Side-chain edits in a minibinder designed against an NFACT RNA-binding domain-containing protein

The target is an NFACT RNA-binding domain-containing protein from a viral metagenome, possibly a single domain of it.

Target sequence: MITKNIFVPAVSREIEFYIGENAQDNFDMIDMCKPIDIWFHLHNTSSCHVIANMPGDQNYNRRQISKIIIQGAQCCKEHSKLRSSKDVEIIYTRLTNITKTHVIGQVNARESKIMTI

Starting binder sequence: QRFEDLSREEFLKILDAAEDYVEDAVDEAKAAGDTSPATIRRTRTNAFDTYMEQAGLGSPQAVARAVLDLPPEQRLGYDPEFLELLERRAKQ

Structure prediction before any mutation:
Amino acid sequence: MITKNIFVPAVSREIEFYIGENAQDNFDMIDMCKPIDIWFHLHNTSSCHVIANMPGDQNYNRRQISKIIIQGAQCCKEHSKLRSSKDVEIIYTRLTNITKTHVIGQVNARESKIMTI
Amino acid sequence: QRFEDLSREEFLKILDAAEDYVEDAVDEAKAAGDTSPATIRRTRTNAFDTYMEQAGLGSPQAVARAVLDLPPEQRLGYDPEFLELLERRAKQ
């Protein structure tokens, strides 16, 4: 598991992102992170999971959350096989919408959204 | 003082505020019924120029060039329409 800290100007702080290095990491990350944290994955393609550690002590506005999401999506792409491709689709949702399957590292994501980067 | 004298974090905060100001101007134009692509593009450019001129930190062209030199992860944090605006402005 890799931890990356990125300064997000709209939030005026560094935000932590966790990157899974294998299927077991991806499940362990889900267990250690909060329901409000944001999960990222390539859409319809095998990839690492990324989780943005959302500060839980206050609400952020839509713009602030959007800027964190852009960084998490970029982090997911950069650690993937598609890092040099154009128009990569990244699926994301809150961890509260993630359910583990019986196949290690595989999840079902409810109410997910797609960003193209 | 000029934007070149700012720390990277201070510069990035100003750019974030500039993007916000530009999108507010676009939202106002759309609310007024001005939705043509050419009008929206002009609105973005005029708002960016206005913000940078009022801030007094450097010419809009020089600021746009400096943003295009940022590391990719920091540039990709902005909306594509804002980056396109900066690319056009840097050429002028």

All structures and binding effects described here are computed predictions, and none come from measurements.

The first step puts alanine in place of Lys13, in the binder's first helix. The starting design, which serves as the parent sequence, has no reliable placement on the target, so the lysine has no known partner. The predicted affinity conferred by alanine trails that of the parent sequence. The variant is also poorly placed, and no contact explains the decline.

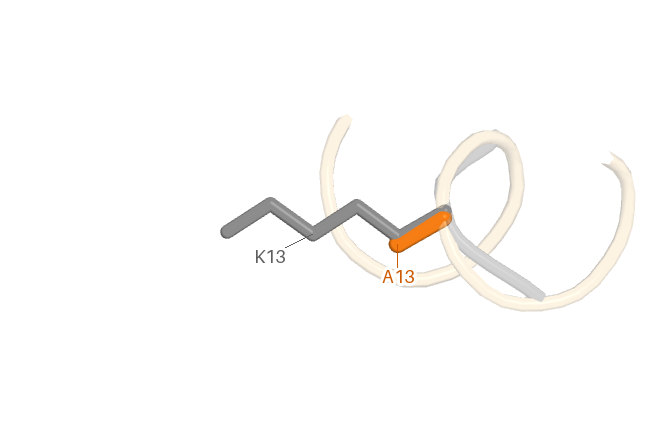
Alanine in place of binder Lys13, with the old side chain gray and the new one orange; target residues, blue in these close-ups, are too distant to appear. In every panel, a dashed line is a polar contact in that particular model; the text goes by what most predictions agree on, which may be fewer bonds.

The second step puts lysine in place of Asp16, an acidic residue of the same helix with no assignable contacts. In our computational screen, this charge reversal is predicted to weaken binding. The position of the binder remains uncertain, and the edit is dropped.

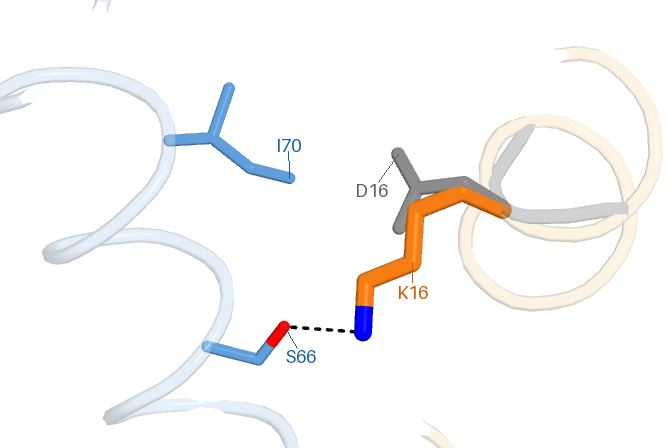
Lysine in place of binder Asp16, shown with target Ser66 and Ile70.

The third step puts aspartate in place of Glu19, whose partners are likewise unknown, keeping the charge on a shorter side chain. With this edit, the binder is predicted to hold the target less firmly. Neither version docks convincingly, so the cause is unresolved.

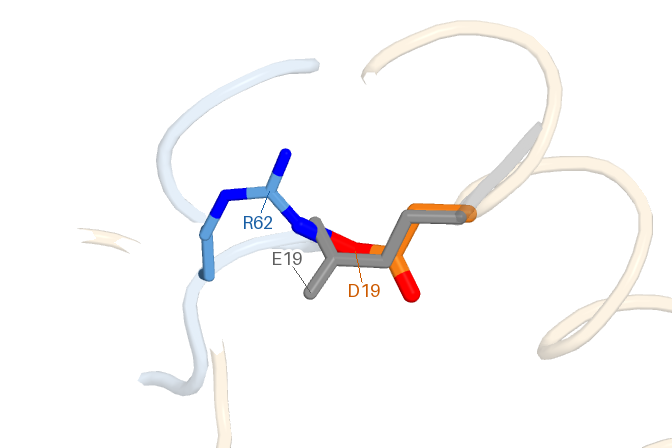
Aspartate in place of binder Glu19, shown with target Arg62.

The fourth step returns to that position with lysine in place of Glu19. Predicted binding goes down. No dependable contacts emerge, although the two results together suggest that both length and charge may matter here.

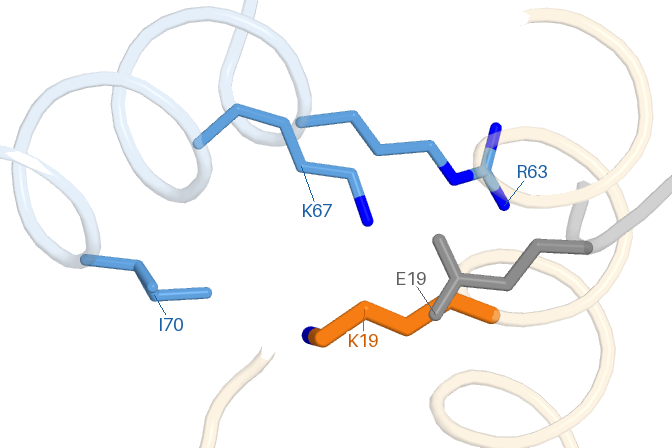
Lysine in place of binder Glu19, shown with target Arg63, Lys67 and Ile70.

The fifth step tries arginine in place of Asp16, still without a known partner. The computed affinity falls short of that of the parent sequence. The complex stays ill-defined, but both basic replacements have now fared poorly, which may reflect a preference for negative charge at this position.

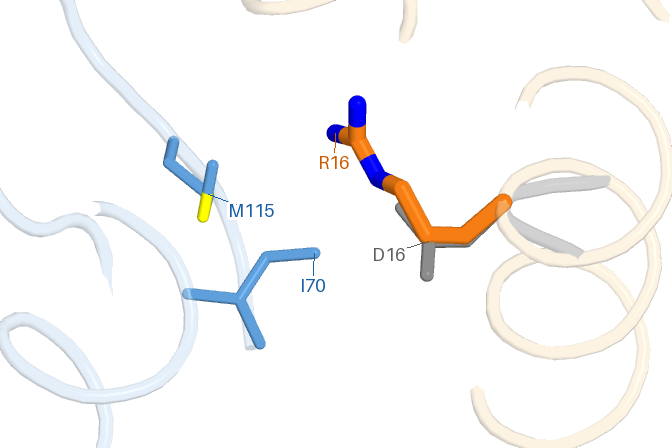
Arginine in place of binder Asp16, shown with target Ile70 and Met115.

The sixth step puts arginine in place of Leu12, a hydrophobic residue of the first helix whose contacts cannot be assigned. The edit is predicted to weaken binding. Losing a nonpolar surface could be responsible, but there is no trustworthy arrangement against which to check this.

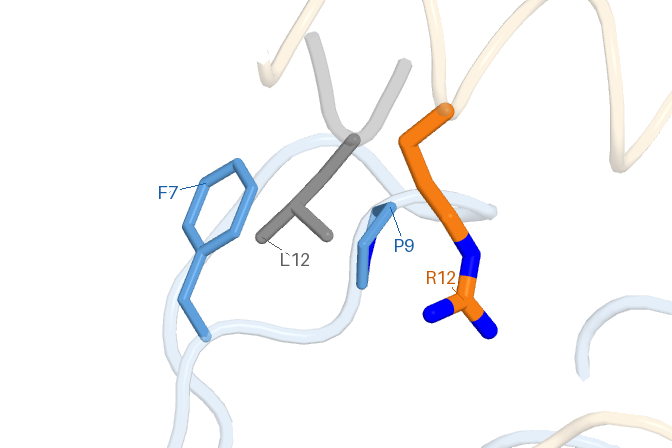
Arginine in place of binder Leu12, shown with target Phe7 and Pro9.

The seventh step moves to the binder's fourth helix, with leucine in place of Gln74, which has no established contact. The modelled binder holds the target less firmly. It still finds no definite site, leaving the result unexplained.

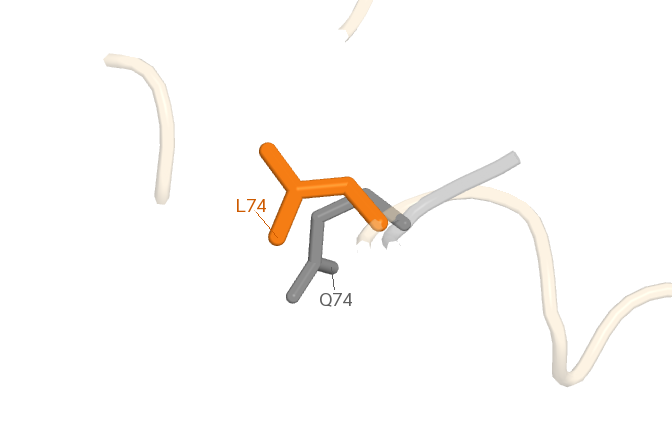
Leucine in place of binder Gln74, with no target residue near enough to draw.

The eighth step puts serine in place of Asp79, a binder loop residue with no identifiable partner. Predicted binding stays about where it was. Removing the charge does nothing to settle the complex, and the aspartate is retained.

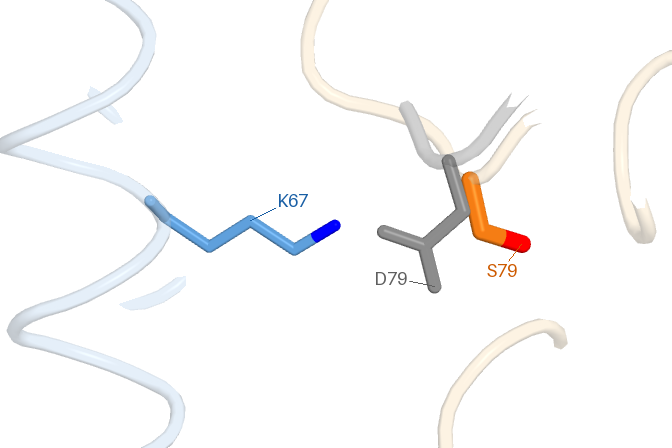
Serine in place of binder Asp79, shown with target Lys67.

The ninth step puts lysine in place of Leu76, in the fourth helix, again with no contacts to go on. The expected affinity is below that of the parent sequence. The docking remains too uncertain to give a reason, and the starting design is still the parent.

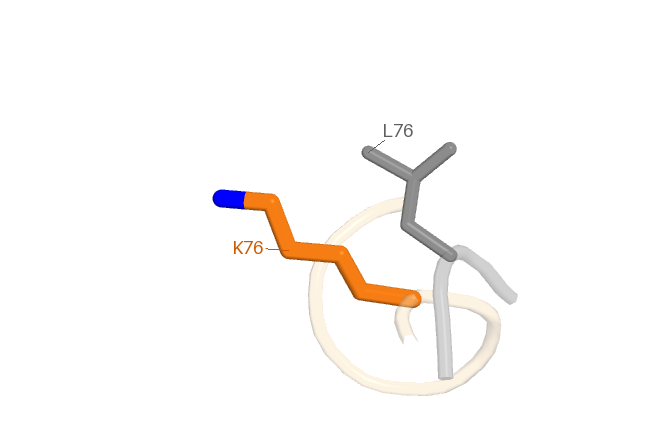
Lysine in place of binder Leu76, with no target residue near enough to draw.

The tenth step puts arginine in place of Glu9, in the first helix, where the glutamate has no defined partner. In the screen, this edit is predicted to strengthen binding greatly, and the binder now adopts a well-defined position. Arg9 lies against Phe7 and Glu14 on the target's strands and forms a salt bridge with Glu14. The likely explanation is that attraction replaces repulsion between two glutamates, while the long arginine side chain also covers part of the aromatic ring. This variant becomes the parent sequence.

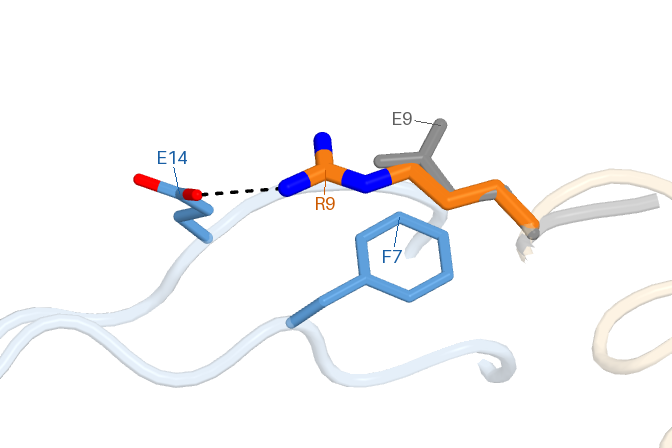
Arginine in place of binder Glu9, shown with target Phe7 and Glu14.

The eleventh step combines alanine in place of Leu12 with isoleucine in place of Glu73. In the parent sequence, Leu12 rests on target Pro9, and Glu73, in the fourth helix, only grazes target Gln71. With both edits, the binder is predicted to hold the target far less firmly, and its placement becomes unreliable again. Loss of the leucine's nonpolar contact is a plausible cause, consistent with the earlier arginine result, but the two edits cannot be separated. Neither is kept.

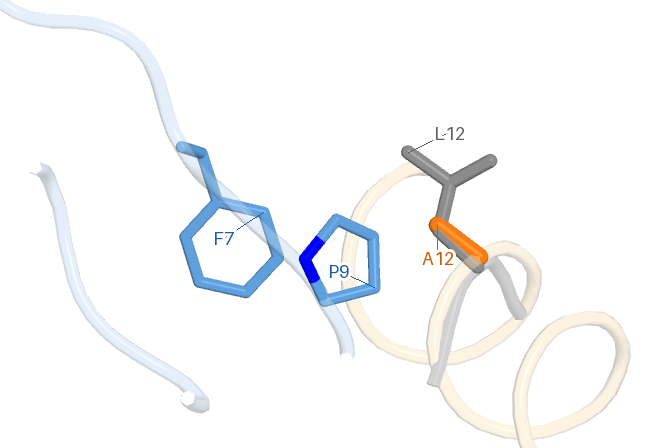
Alanine in place of binder Leu12, shown with target Phe7 and Pro9.

The twelfth step puts valine in place of Glu19, which now forms salt bridges with Arg63 and Lys67 on a target helix. Predicted binding drops sharply, and the binder no longer has a definite position. Valine cannot pair with either basic residue and is less suited to a helix, so it probably removes an important anchor.

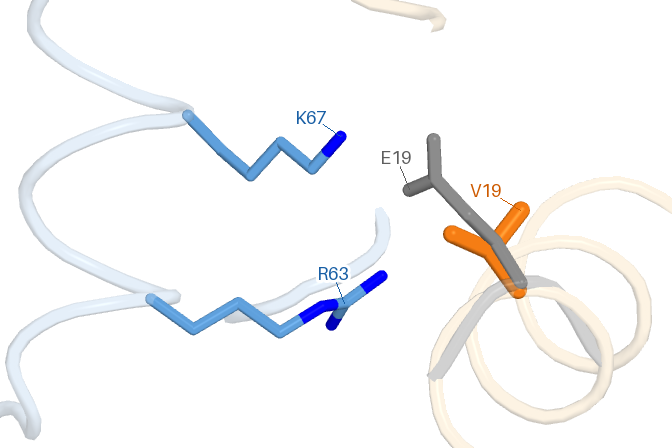
Valine in place of binder Glu19, shown with target Arg63 and Lys67.

The thirteenth step retests aspartate in place of Glu19, this time with the glutamate bridging target Arg63 and Lys67. The predicted affinity lies far below that of the parent sequence. Asp19 keeps the salt bridge to Lys67 but loses the one to Arg63. Binder Asp16 and Asp20 also pair with Lys67, and binder Leu76 meets target Glu78. Meanwhile, binder Arg9, Leu12 and Lys13 lose their packing against target Glu14, Pro9 and Ser12, respectively. The shorter side chain apparently cannot span both basic residues, and the interface shifts at the expense of the first helix's packing. Glu19 stays.

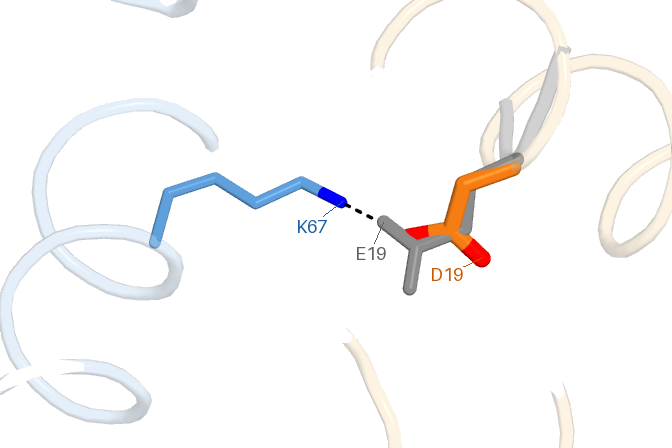
Aspartate in place of binder Glu19, shown with target Lys67.

The fourteenth step pairs asparagine in place of Asp20 with alanine in place of Gly77. Asp20, in the first helix, lies against target Arg63 and forms a salt bridge with it, while Gly77, in the fourth, makes a backbone hydrogen bond to target Lys67. Together the edits are predicted to strengthen binding by a large margin. Asn20 stays against Arg63 without the salt bridge. Ala77 preserves the hydrogen bond and adds contact with target Pro9, and binder Asp79 gains a salt bridge to Lys67. The added methyl group may fill a small gap and steady the helix, while asparagine may ease crowding among nearby acidic side chains. Neither edit is tested alone, so the credit is shared, and both enter the parent sequence.

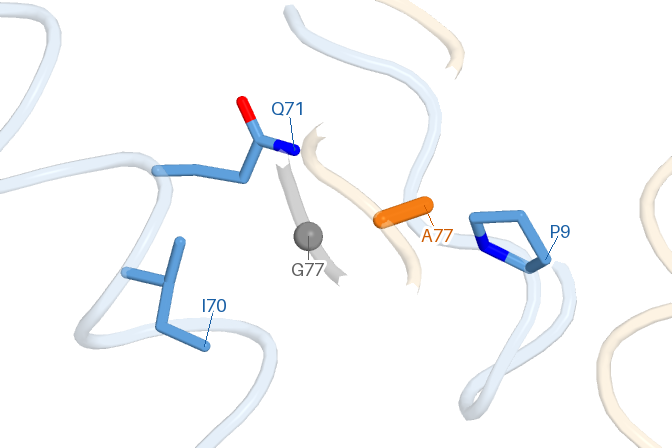
Alanine in place of binder Gly77, shown with target Pro9, Ile70 and Gln71.

The fifteenth step puts isoleucine in place of Lys13, which lies against target Phe7 and Ser12. With this edit, the binder is predicted to hold the target more firmly. Ile13 touches the same residues, so the gain probably comes from the quality of the contact: a branched nonpolar side chain can cover the aromatic ring without bringing a charge to it. The edit is carried forward.

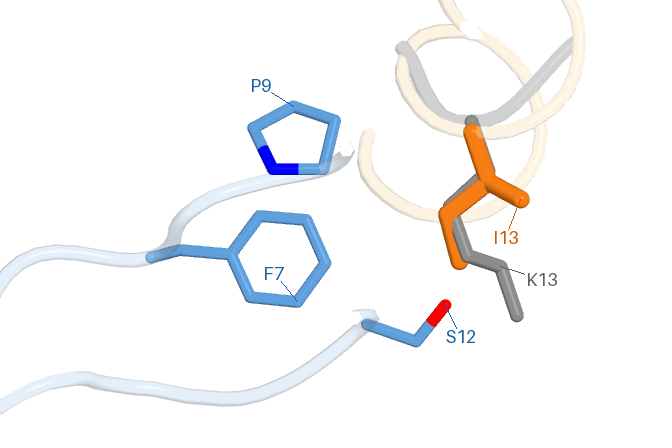
Isoleucine in place of binder Lys13, shown with target Phe7, Pro9 and Ser12.

The sixteenth step introduces tyrosine in place of both Ile13 and Asp79. The isoleucine sits against target Phe7 and Ser12, and the aspartate pairs with target Lys67. Computed binding falls steeply, and the complex loses its defined arrangement. A bulky ring may not fit at position 13, and tyrosine at 79 cannot form the salt bridge; either or both could be responsible. The neutral result for serine at 79 offers little guidance, since it came before the binder had a settled position. Both edits are discarded.

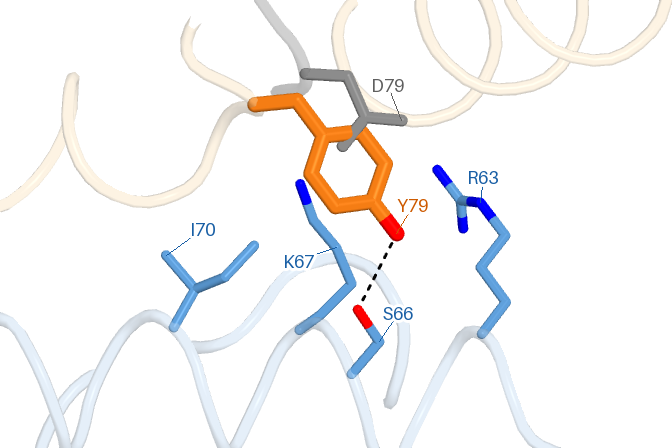
Tyrosine in place of binder Asp79, shown with target Arg63, Ser66, Lys67 and Ile70.

The seventeenth step puts leucine in place of Glu23, a first-helix residue that forms a salt bridge with target Arg63. The modelled affinity trails that of the parent sequence by a wide margin. Leu23 touches Arg63 but cannot complement its charge. Binder Ala77 also loses contact with target Pro9, and binder Asp79 loses its bridge to Lys67, suggesting that Glu23 helps align distant parts of the interface. The glutamate is retained.

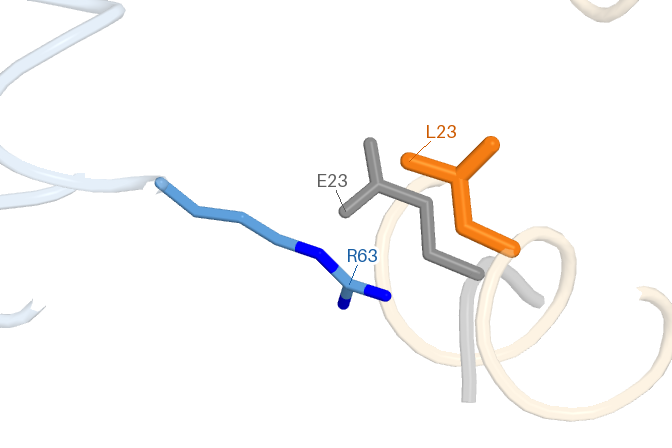
Leucine in place of binder Glu23, shown with target Arg63.

The eighteenth step combines leucine in place of Ile13 with threonine in place of Gly56. Ile13 contacts target Phe7 and Ser12, whereas Gly56 lies in a binder loop with no persistent target contact. The pair is predicted to weaken binding. Leu13 keeps the isoleucine's partners and reaches target Pro9, but binder Leu12 loses its own contact with that proline. Thr56 remains away from the target. The new leucine may displace its neighbor, or threonine may strain a loop that needs glycine's flexibility; the comparison cannot distinguish these. Neither edit is adopted.

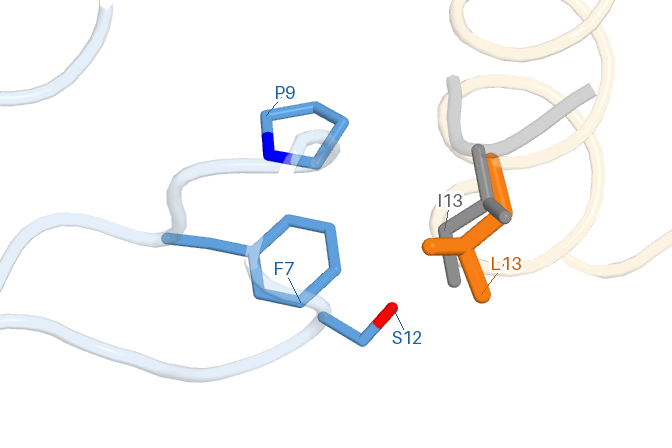
Leucine in place of binder Ile13, shown with target Phe7, Pro9 and Ser12.

The best design overall is the product of the fifteenth step, with arginine in place of Glu9, isoleucine in place of Lys13, asparagine in place of Asp20 and alanine in place of Gly77. It is predicted to bind far better than the starting design, through a well-defined interface.

Final binder sequence: QRFEDLSRREFLIILDAAENYVEDAVDEAKAAGDTSPATIRRTRTNAFDTYMEQAGLGSPQAVARAVLDLPPEQRLAYDPEFLELLERRAKQ

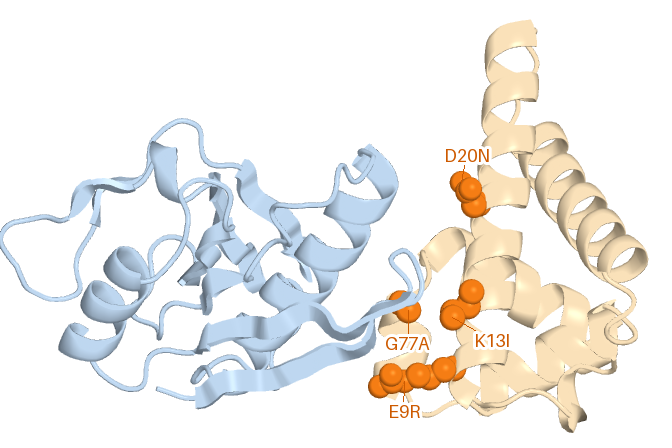
The whole final complex, with the target pale blue, the binder pale orange and the side chains that differ from the start as orange spheres.

The predictions favor a binder that covers the target's nonpolar patch at Phe7 and Pro9 while matching the charges on either side. At one edge, binder position 9 calls for a long basic side chain such as arginine, which pairs with target Glu14 and lies against Phe7. The patch itself suits aliphatic residues of the binder: Leu12 on Phe7 and Pro9, Ile13 on Phe7 and Ser12, and the small Ala77 on Pro9, with its backbone bonded to Lys67. Binder Leu76 extends the packing to target Ile70 and Gln74.

At the other edge, target Arg63 and Lys67 favor acidic partners. Binder Glu19 reaches both, Glu23 pairs with Arg63, and Asp79 pairs with Lys67. Binder Asp16 links the two regions, resting on target Pro9 and Ala10 while making a salt bridge and a backbone hydrogen bond with Arg63. Not every neighbor needs a charge, since neutral asparagine serves at position 20 in the company of Ala77.

The predictions argue most clearly against glutamate at binder position 9, shortening or neutralizing Glu19, and a nonpolar replacement for Glu23. Basic residues at 12, 16, 19 or 76 also appear unfavorable, though that evidence comes from poorly placed complexes. Alanine at 12, leucine or tyrosine at 13 and tyrosine at 79 warrant caution, although each was tested only alongside another edit.